Redesigning a minibinder against argininosuccinate lyase

The target, argininosuccinate lyase from Alphaproteobacteria (possibly a single domain of it): MAALVGLLFLATAAPSQAENRNVRIINETNSTMVEFYASNIGADIWEEDILGYDVMPAGDSLMIDIDDGTGYCLYDFKAVFSNGKVLIKERVDVCTISSYRYHE

The starting minibinder, 91 residues long: NLLELFRELPEKDKLFNRRGRRMEDRMQRKFDRLPPRWNERLERKLERLIKQPDEETYRDVKKEVKRIFFEFERERDDDDDDDDDEDDDAD

Co-folded model of the target and the binder:
């Protein structure tokens, strides 16, 4: 029974395991989403493009687990589209929404 | 084989958790749908990253692979949008 390890995990209730950060990102625009970023509001950079090598065509959607292990609920989103548009939405509460929709 | 090359990519395992695994499944489905003419082009780009797995090469190859997928999807969309109709009209 390793008490020290247990104490570390008792640092609290909970790491956000009680909260769901899965968000369905929905591309209802007429353009392909070529990059998507979600970075917690405490970060100074956008981190990685979550789509990786993929793109999200018009009309498609993808369930993304936004969680980055930091316990934040507020994330900034950046979506880059094939027509050159870059859409930024700050302070999205990914612990309370189940989907986020981009539209024309 | 594109799927084997994709699985051999030397990615940093910061995506080893849930975010990275979901993208692999999606990519596998996309590779299964590509017409064969795209396979060789994609294989050359992925092989470049396998051969030189540094961060700059990763960013360059990522952009090129996304461009290939974008071109594939655009060809489907543009053909649908432009052709119709008209010719018009004229009837």
């Amino acid at each position: 029974m390793a008490a020290l390890v247990g104490l570390l995990f008792l640092a609290t209730a909970a790491p956000s395991q009680a909260e769901n950060r899965n968000v369905r990102i929905i591309n209802e625009t007429n353009s392909t989403m070529v990059e998507f970023y979600a970075s917690n509001i405490g970060a100074d950079i956008w981190e990685e493009d979550i789509l990786g090598y993929d793109v999200m065509p018009a009309g498609d959607s993808l369930m993304i687990d936004i969680d980055d292990g930091t316990g934040y609920c507020l994330y900034d989103f950046k979506a880059v589209f094939s027509n050159g548009k870059v859409l930024i939405k700050e302070r999205v509460d990914v612990c309370t929404i189940s989907s986020y929709r981009y539209h024309e | 084989n594109l799927l084997e090359l994709f699985r051999e990519l030397p990615e940093k395992d910061k995506l080893f958790n849930r975010r990275g695994r979901r993208m692999e499944d999606r990519m596998q489905r996309k590779f299964d749908r590509l017409p064969p003419r795209w396979n060789e082009r994609l294989e050359r780009k992925l092989e470049r990253l396998i051969k030189q797995p540094d961060e700059e090469t990763y960013r360059d190859v990522k952009k090129e692979v996304k461009r290939i997928f974008f071109e594939f999807e655009r060809e489907r969309d543009d053909d649908d949008d432009d052709d119709d109709d008209e010719d018009d009209d004229a009837d």

All structures and binding effects described here are computed predictions, with no experimental measurement behind them.

The site centres on a target loop running from Glu47 to Pro57. It mixes acidic residues, such as Asp49 and Asp54, with the hydrophobic surfaces of Ile50, Tyr53 and Val55, while nearby strands add Val34, Asp60 and Leu62. The binder meets it mainly with helix 2, carrying Arg26, Met27 and Lys30, and helix 4, carrying Tyr58, Lys62, Lys66 and Phe70. Each variant is built from, and compared with, the best design so far, called the working design.

1. Arg26Phe with Lys30Arg is predicted to be deleterious. In the starting binder, Arg26 forms salt bridges with target Asp54 and Asp60, Lys30 also pairs with Asp54, and both hydrogen-bond to the target's Val55 backbone. Phenylalanine can do none of this, a plausible cause, but the variant cannot be placed reliably on the target, so its contacts are unknown.

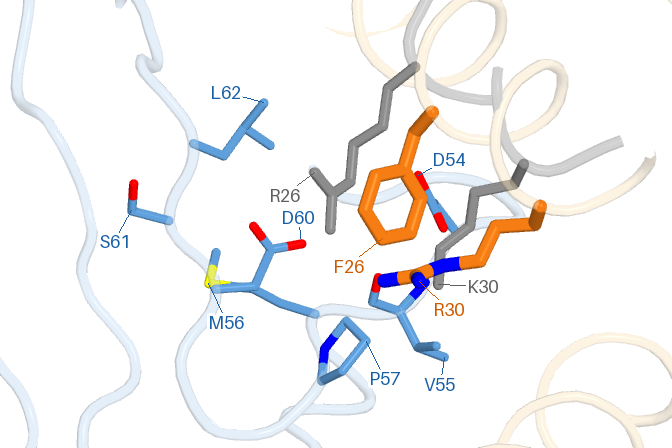
Arg26Phe and Lys30Arg overlaid on the earlier pose near target Asp54, Val55 and Asp60, with old side chains gray, new ones orange and target residues blue. Dashes in these pictures mark polar contacts in a single prediction; the discussion ignores those that don't recur across predictions.

2. Asp13Met with Lys63Gln is predicted to be strongly beneficial, and both enter the working design. The binder's loop residue Asp13 has no stable contact, whereas Met13 hydrogen-bonds through its backbone to target Tyr53. Position 63, on helix 4, makes no lasting contact either way, and binder Leu9 and Lys30 lose some interactions. Removing a negative charge near an acidic surface may help the loop settle, though neither substitution is tested alone.

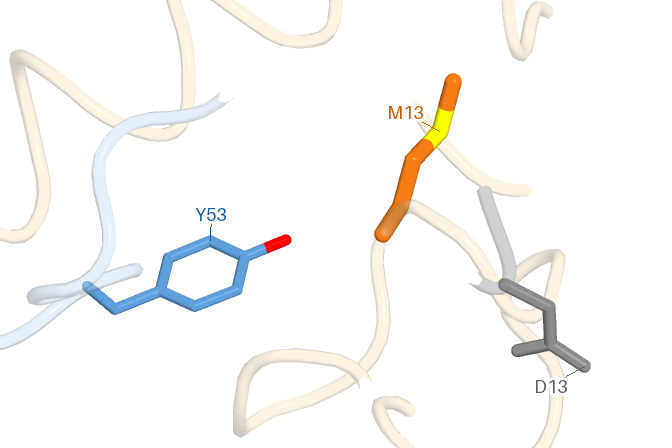
Asp13Met beside target Tyr53, with the old binder overlaid on the new pose.

3. Together, Phe6Lys and Leu15Glu are predicted to be strongly deleterious. In the working design, Phe6 on helix 1 rests against target Tyr53, and the loop residue Leu15 grazes it. The variant has no dependable pose to inspect, but charged side chains probably make poor replacements for the hydrophobic cover around that ring.

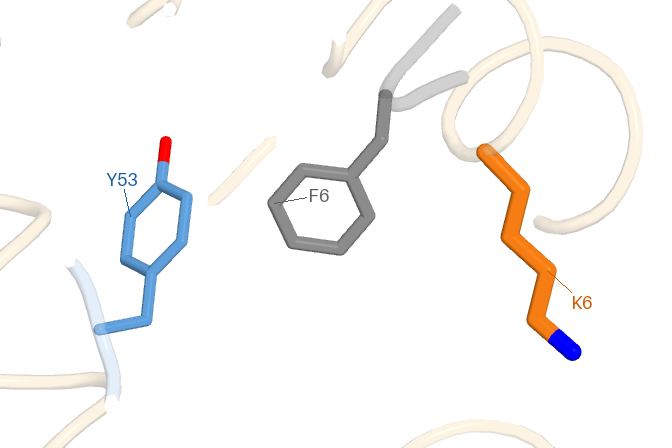
Phe6Lys beside target Tyr53.

4. The pair Phe70Leu and Ala90Asn is predicted to be beneficial and is carried forward. On helix 4, Leu70 keeps phenylalanine's contacts with target Thr32 and Ser82 and adds Val34. Binder Phe69 now meets target Val55, binder Glu73 hydrogen-bonds to target Thr32, and binder Lys30 regains its bond to the target backbone. Leucine may seat the helix better, although a contribution from position 90, off the interface, cannot be excluded.

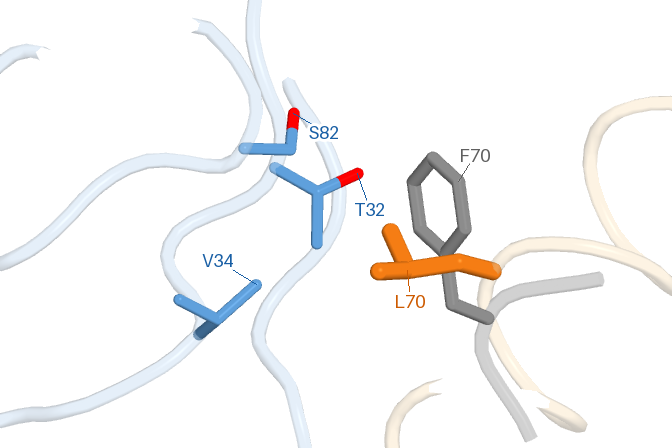
Phe70Leu among target Thr32, Val34 and Ser82.

5. Combining Arg19Phe, Trp38Phe and Asp91Gln is predicted to be beneficial, so all three are kept. In a binder loop, Arg19 forms salt bridges with target Glu47 and Glu48, bonds to the backbone of target Ala38 and Ile66, and lies against target Ile50. Phe19 retains only the Ile50 contact, and binder positions 38 and 91 have no steady partner before or after. The contacts do not explain this gain.

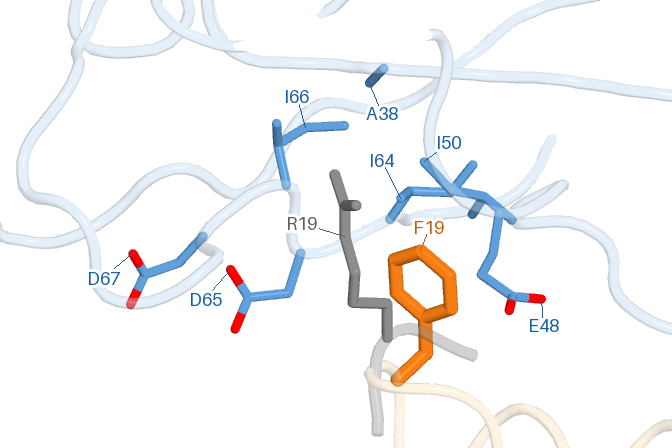
Arg19Phe near target Ala38, Glu48, Ile50 and Ile66.

6. Met27Leu, Phe31Leu and Leu70Ile together are predicted to be deleterious. Binder Met27 lies against target Tyr53 and Asp54, while Leu27 only brushes Asp54. Ile70 keeps target Val34 but loses Thr32, and binder position 31 stays off the interface. Thinner packing from either helix could account for the result.

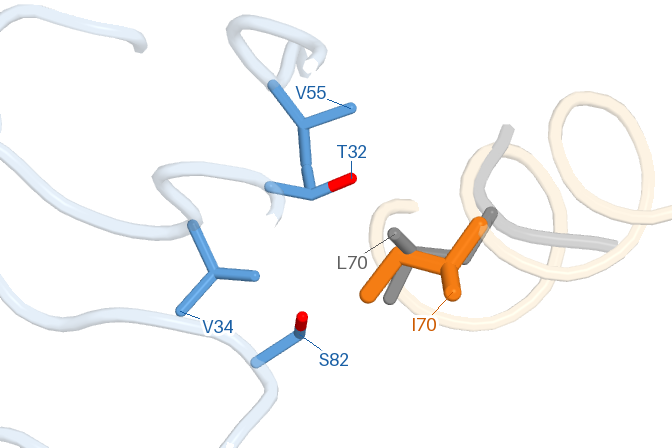
Leu70Ile with target Thr32, Val34, Val55 and Ser82.

7. A variant carrying Phe6Arg, Met27Leu and Leu70Ile is predicted to be deleterious. Arg6 gives up phenylalanine's contact with target Tyr53, Leu27 holds Tyr53 but loses Asp54, and Ile70 only skims target Thr32, Val34 and Val55. Binder Met13 also trades its backbone hydrogen bond for packing contacts. With so much rearranged, no single cause stands out.

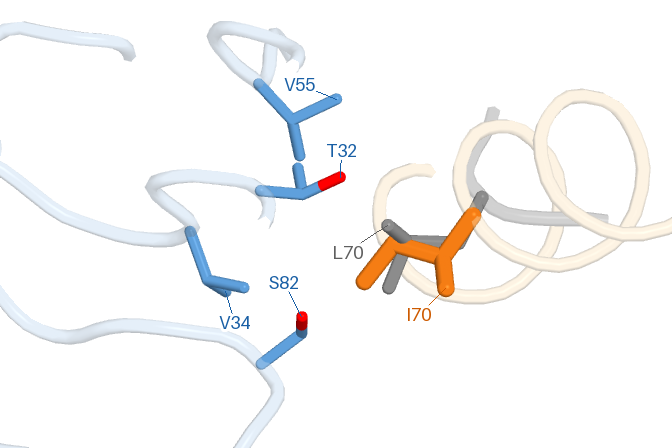
Leu70Ile near target Thr32, Val34 and Val55.

8. Phe19Gly plus Leu70Ile is predicted to be deleterious. Glycine removes the ring that lay against target Ile50, and Ile70 again loses target Thr32, though binder Arg18 gains contacts, including a salt bridge to target Glu48. Isoleucine branches closer to the backbone than leucine, which may make it a poorer fit at this helical position.

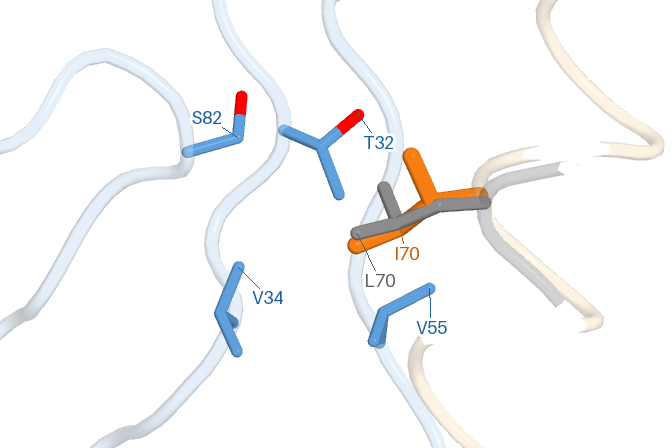
Leu70Ile alongside target Thr32, Val34 and Ser82.

9. Leu15Ile with Lys66Ala is predicted to be strongly deleterious. From helix 4, Lys66 hydrogen-bonds to the backbone of target Val34, Gly52 and Asp54, pairs with Asp49, and lays its carbon chain against Val34 and Val55. Alanine keeps just a faint touch on Val55. Losing that network is the likeliest cause, but Ile15 also drops leucine's contact with target Tyr53.

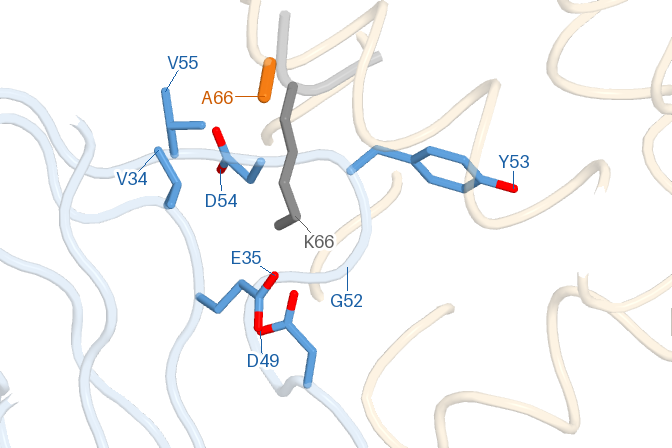
Lys66Ala among target Val34, Asp49, Gly52, Asp54 and Val55.

10. Pairing Phe19Gly with Met27Leu is predicted to be neutral, and the working design stays as it is. Here Leu27 preserves methionine's contacts with target Tyr53 and Asp54. Gly19 hardly reaches target Ile50, but binder Arg18 may compensate through new bonds to target Glu48, Asp65 and Ile66. This tolerance points toward Leu70Ile as the shared liability in variants 6 to 8.

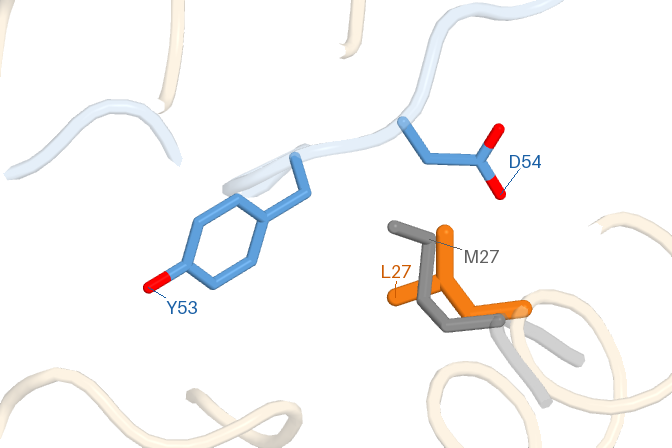
Met27Leu beside target Tyr53 and Asp54.

11. The combination of Lys30Arg and Glu73Met is predicted to be deleterious. Arg30 keeps the salt bridge to target Asp54 and the bond to Val55, but packs against Pro57 instead of Asp54. On helix 4, Met73 touches target Val55 and Pro57 but loses glutamate's hydrogen bond to Thr32. Binder Phe19 also leaves target Ile50. These losses may outweigh the new packing.

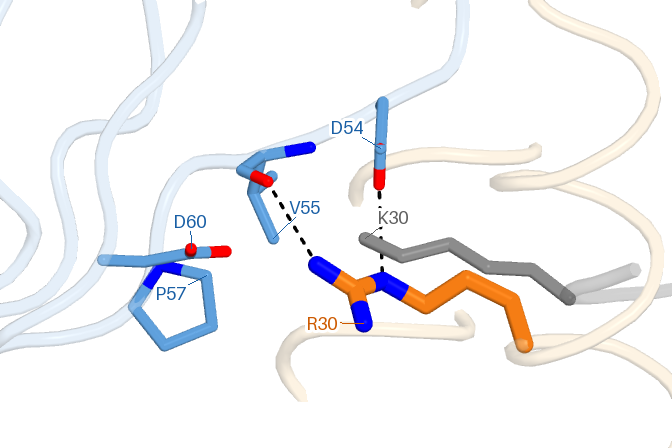
Lys30Arg near target Asp54, Val55, Pro57 and Asp60.

12. Introducing Phe19Val, Lys66Leu and Leu70Met is predicted to be strongly deleterious. Leu66 still meets target Val34 but has none of lysine's polar interactions. Met70 exchanges target Thr32 and Val34 for Ser82, Val19 touches target Ile50 and Leu62, and the whole binder shifts. Alongside variant 9, this suggests that binder position 66 needs lysine's charged tip as well as bulk.

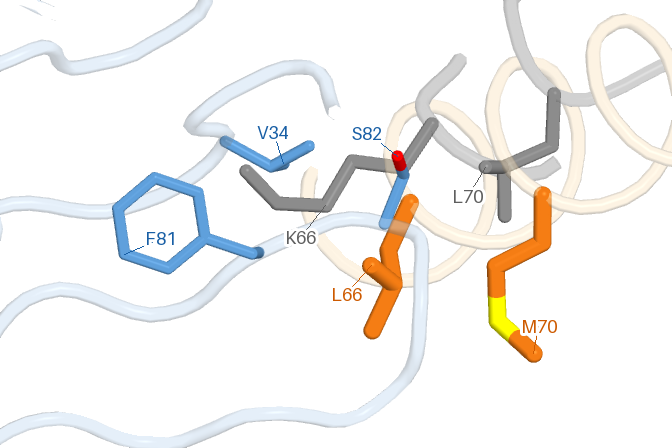
Lys66Leu and Leu70Met near target Val34, Phe81 and Ser82, with the old binder overlaid on the new pose.

13. Phe19Thr, Arg22Tyr and Lys62Leu are jointly predicted to be strongly deleterious. Arg22, on helix 2, lies against target Met63 and hydrogen-bonds to its backbone, whereas Tyr22 simply rests on target Leu62. Thr19 only grazes target Ile50, while the binder's new Leu62 keeps target Tyr53 and adds Gly52. The lost hydrogen bond may matter, as may removing two positive charges opposite an acidic site.

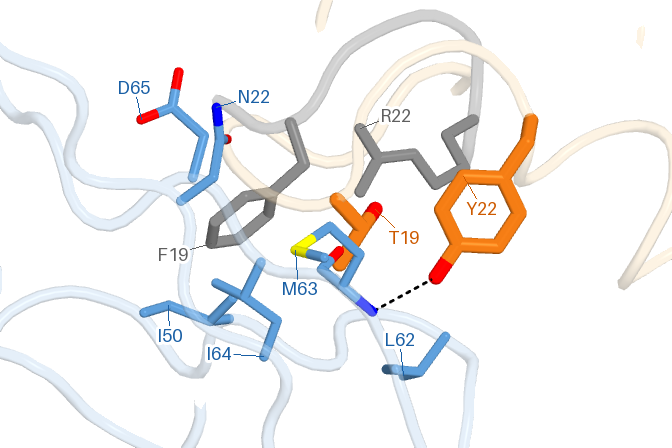
Phe19Thr and Arg22Tyr near target Ile50, Leu62, Met63 and Ile64.

14. Arg26Leu with Leu70Ile is predicted to be strongly deleterious. Leu26 scarcely reaches target Asp54, forfeiting arginine's salt bridges to Asp54 and Asp60 and its bond to the Val55 backbone. Ile70 keeps target Thr32 but loses Val34. The other Ile70 variants suffer less, so losing Arg26 probably adds a substantial cost.

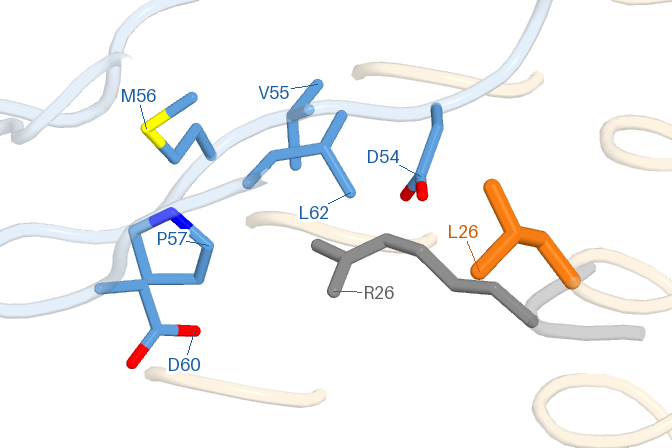
Arg26Leu among target Asp54, Val55, Asp60 and Leu62.

15. A variant with Lys30Glu and Phe69Arg is predicted to be strongly deleterious. Glutamate puts a negative charge where Lys30 paired with target Asp54, and arginine replaces a helix 4 ring that covered target Asp54 and Val55. Repulsion and lost packing are reasonable guesses, but no trustworthy pose emerges to confirm either.

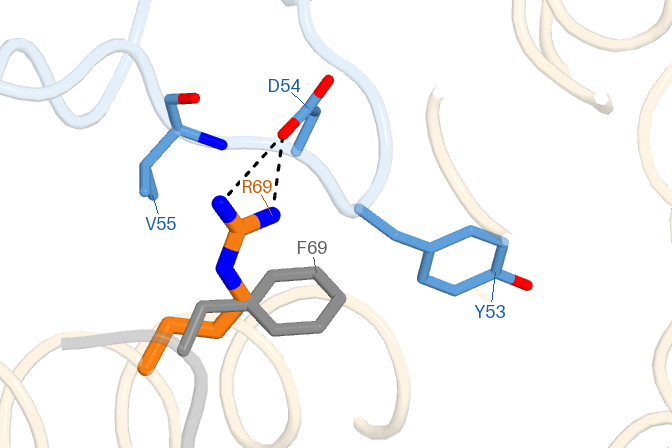
Phe69Arg near target Tyr53, Asp54 and Val55.

16. Met13Ile plus Tyr58Lys is predicted to be strongly deleterious. Ile13 loses the backbone hydrogen bond to target Tyr53, and Lys58 loses tyrosine's packing against the same ring, leaving both in marginal contact. Binder Val61 now meets Tyr53, apparently without making up the difference. Either substitution could be responsible.

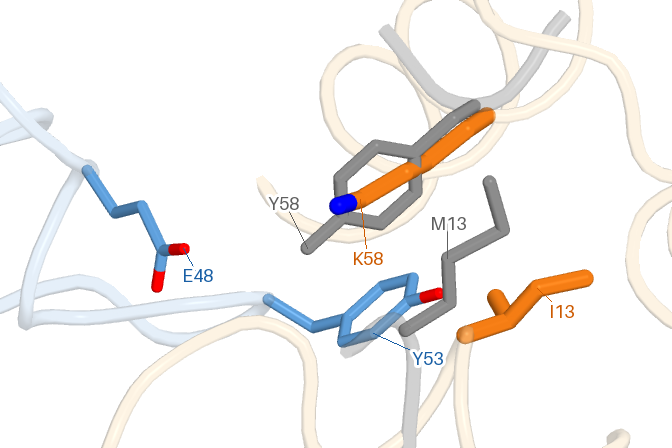
Met13Ile and Tyr58Lys with target Glu48 and Tyr53.

17. Taken together, Phe6Trp, Arg22Ile and Leu70Ala are predicted to be strongly deleterious. Trp6 maintains contact with target Tyr53, but Ile22 loses the bond to the target's Met63 backbone, and Ala70 falls short of target Thr32 and Val34. Binder Lys30 loses contacts too. The changes at binder positions 22 and 70 look the likelier causes.

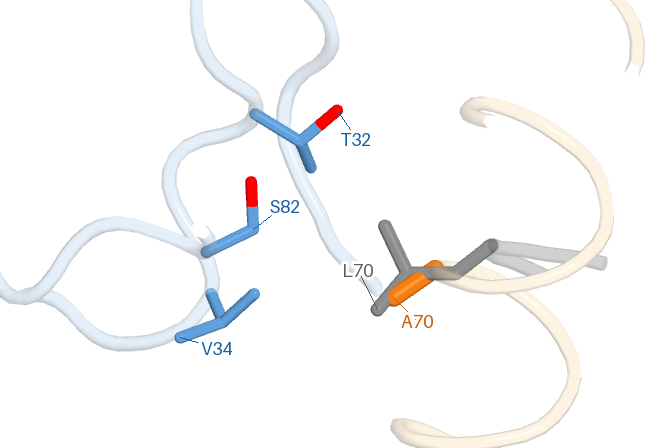
Leu70Ala near target Thr32, Val34 and Ser82.

The best design overall is variant 5, predicted to be a large improvement on the start. It carries Asp13Met, Arg19Phe, Trp38Phe, Lys63Gln, Phe70Leu, Ala90Asn and Asp91Gln. Its interface is modelled with confidence, and in it Gln63 hydrogen-bonds to target Glu35.

Its sequence: NLLELFRELPEKMKLFNRFGRRMEDRMQRKFDRLPPRFNERLERKLERLIKQPDEETYRDVKQEVKRIFLEFERERDDDDDDDDDEDDDNQ

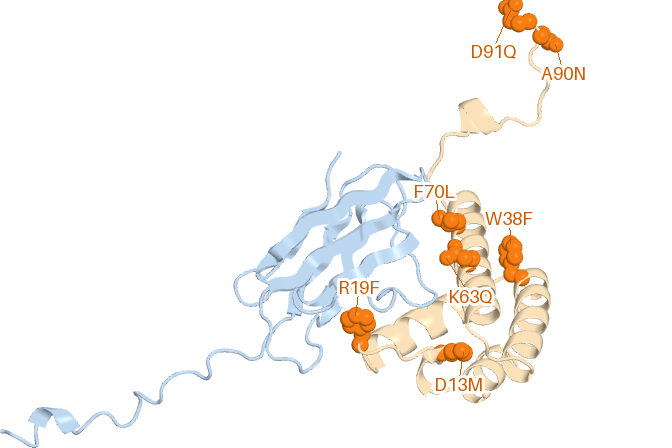
The final complex, with the target pale blue, the binder pale orange and side chains that differ from the start as orange spheres.

The predictions favor a binder that meets this target's acids and exposed backbone with long, positive side chains: Lys66 for target Asp49 and the surrounding backbone, Arg26 and Lys30 for target Asp54 and Val55, and Arg22 for target Met63. They also favor enclosing target Tyr53 with binder Phe6, Leu15, Tyr58 and Val65, plus the backbone hydrogen bond from Met13. Along helix 4, the preferred set includes a hydrophobic Phe69, leucine at 70 and a hydrogen-bonding Glu73. Binder positions 19 and 27 appear more forgiving.

Because the substitutions come in groups, these preferences are inferences. On that footing, the predictions argue against replacing the positive anchors with uncharged or acidic residues, putting charges at binder positions 6, 15, 58 or 69, and exchanging Leu70 for isoleucine, methionine or alanine.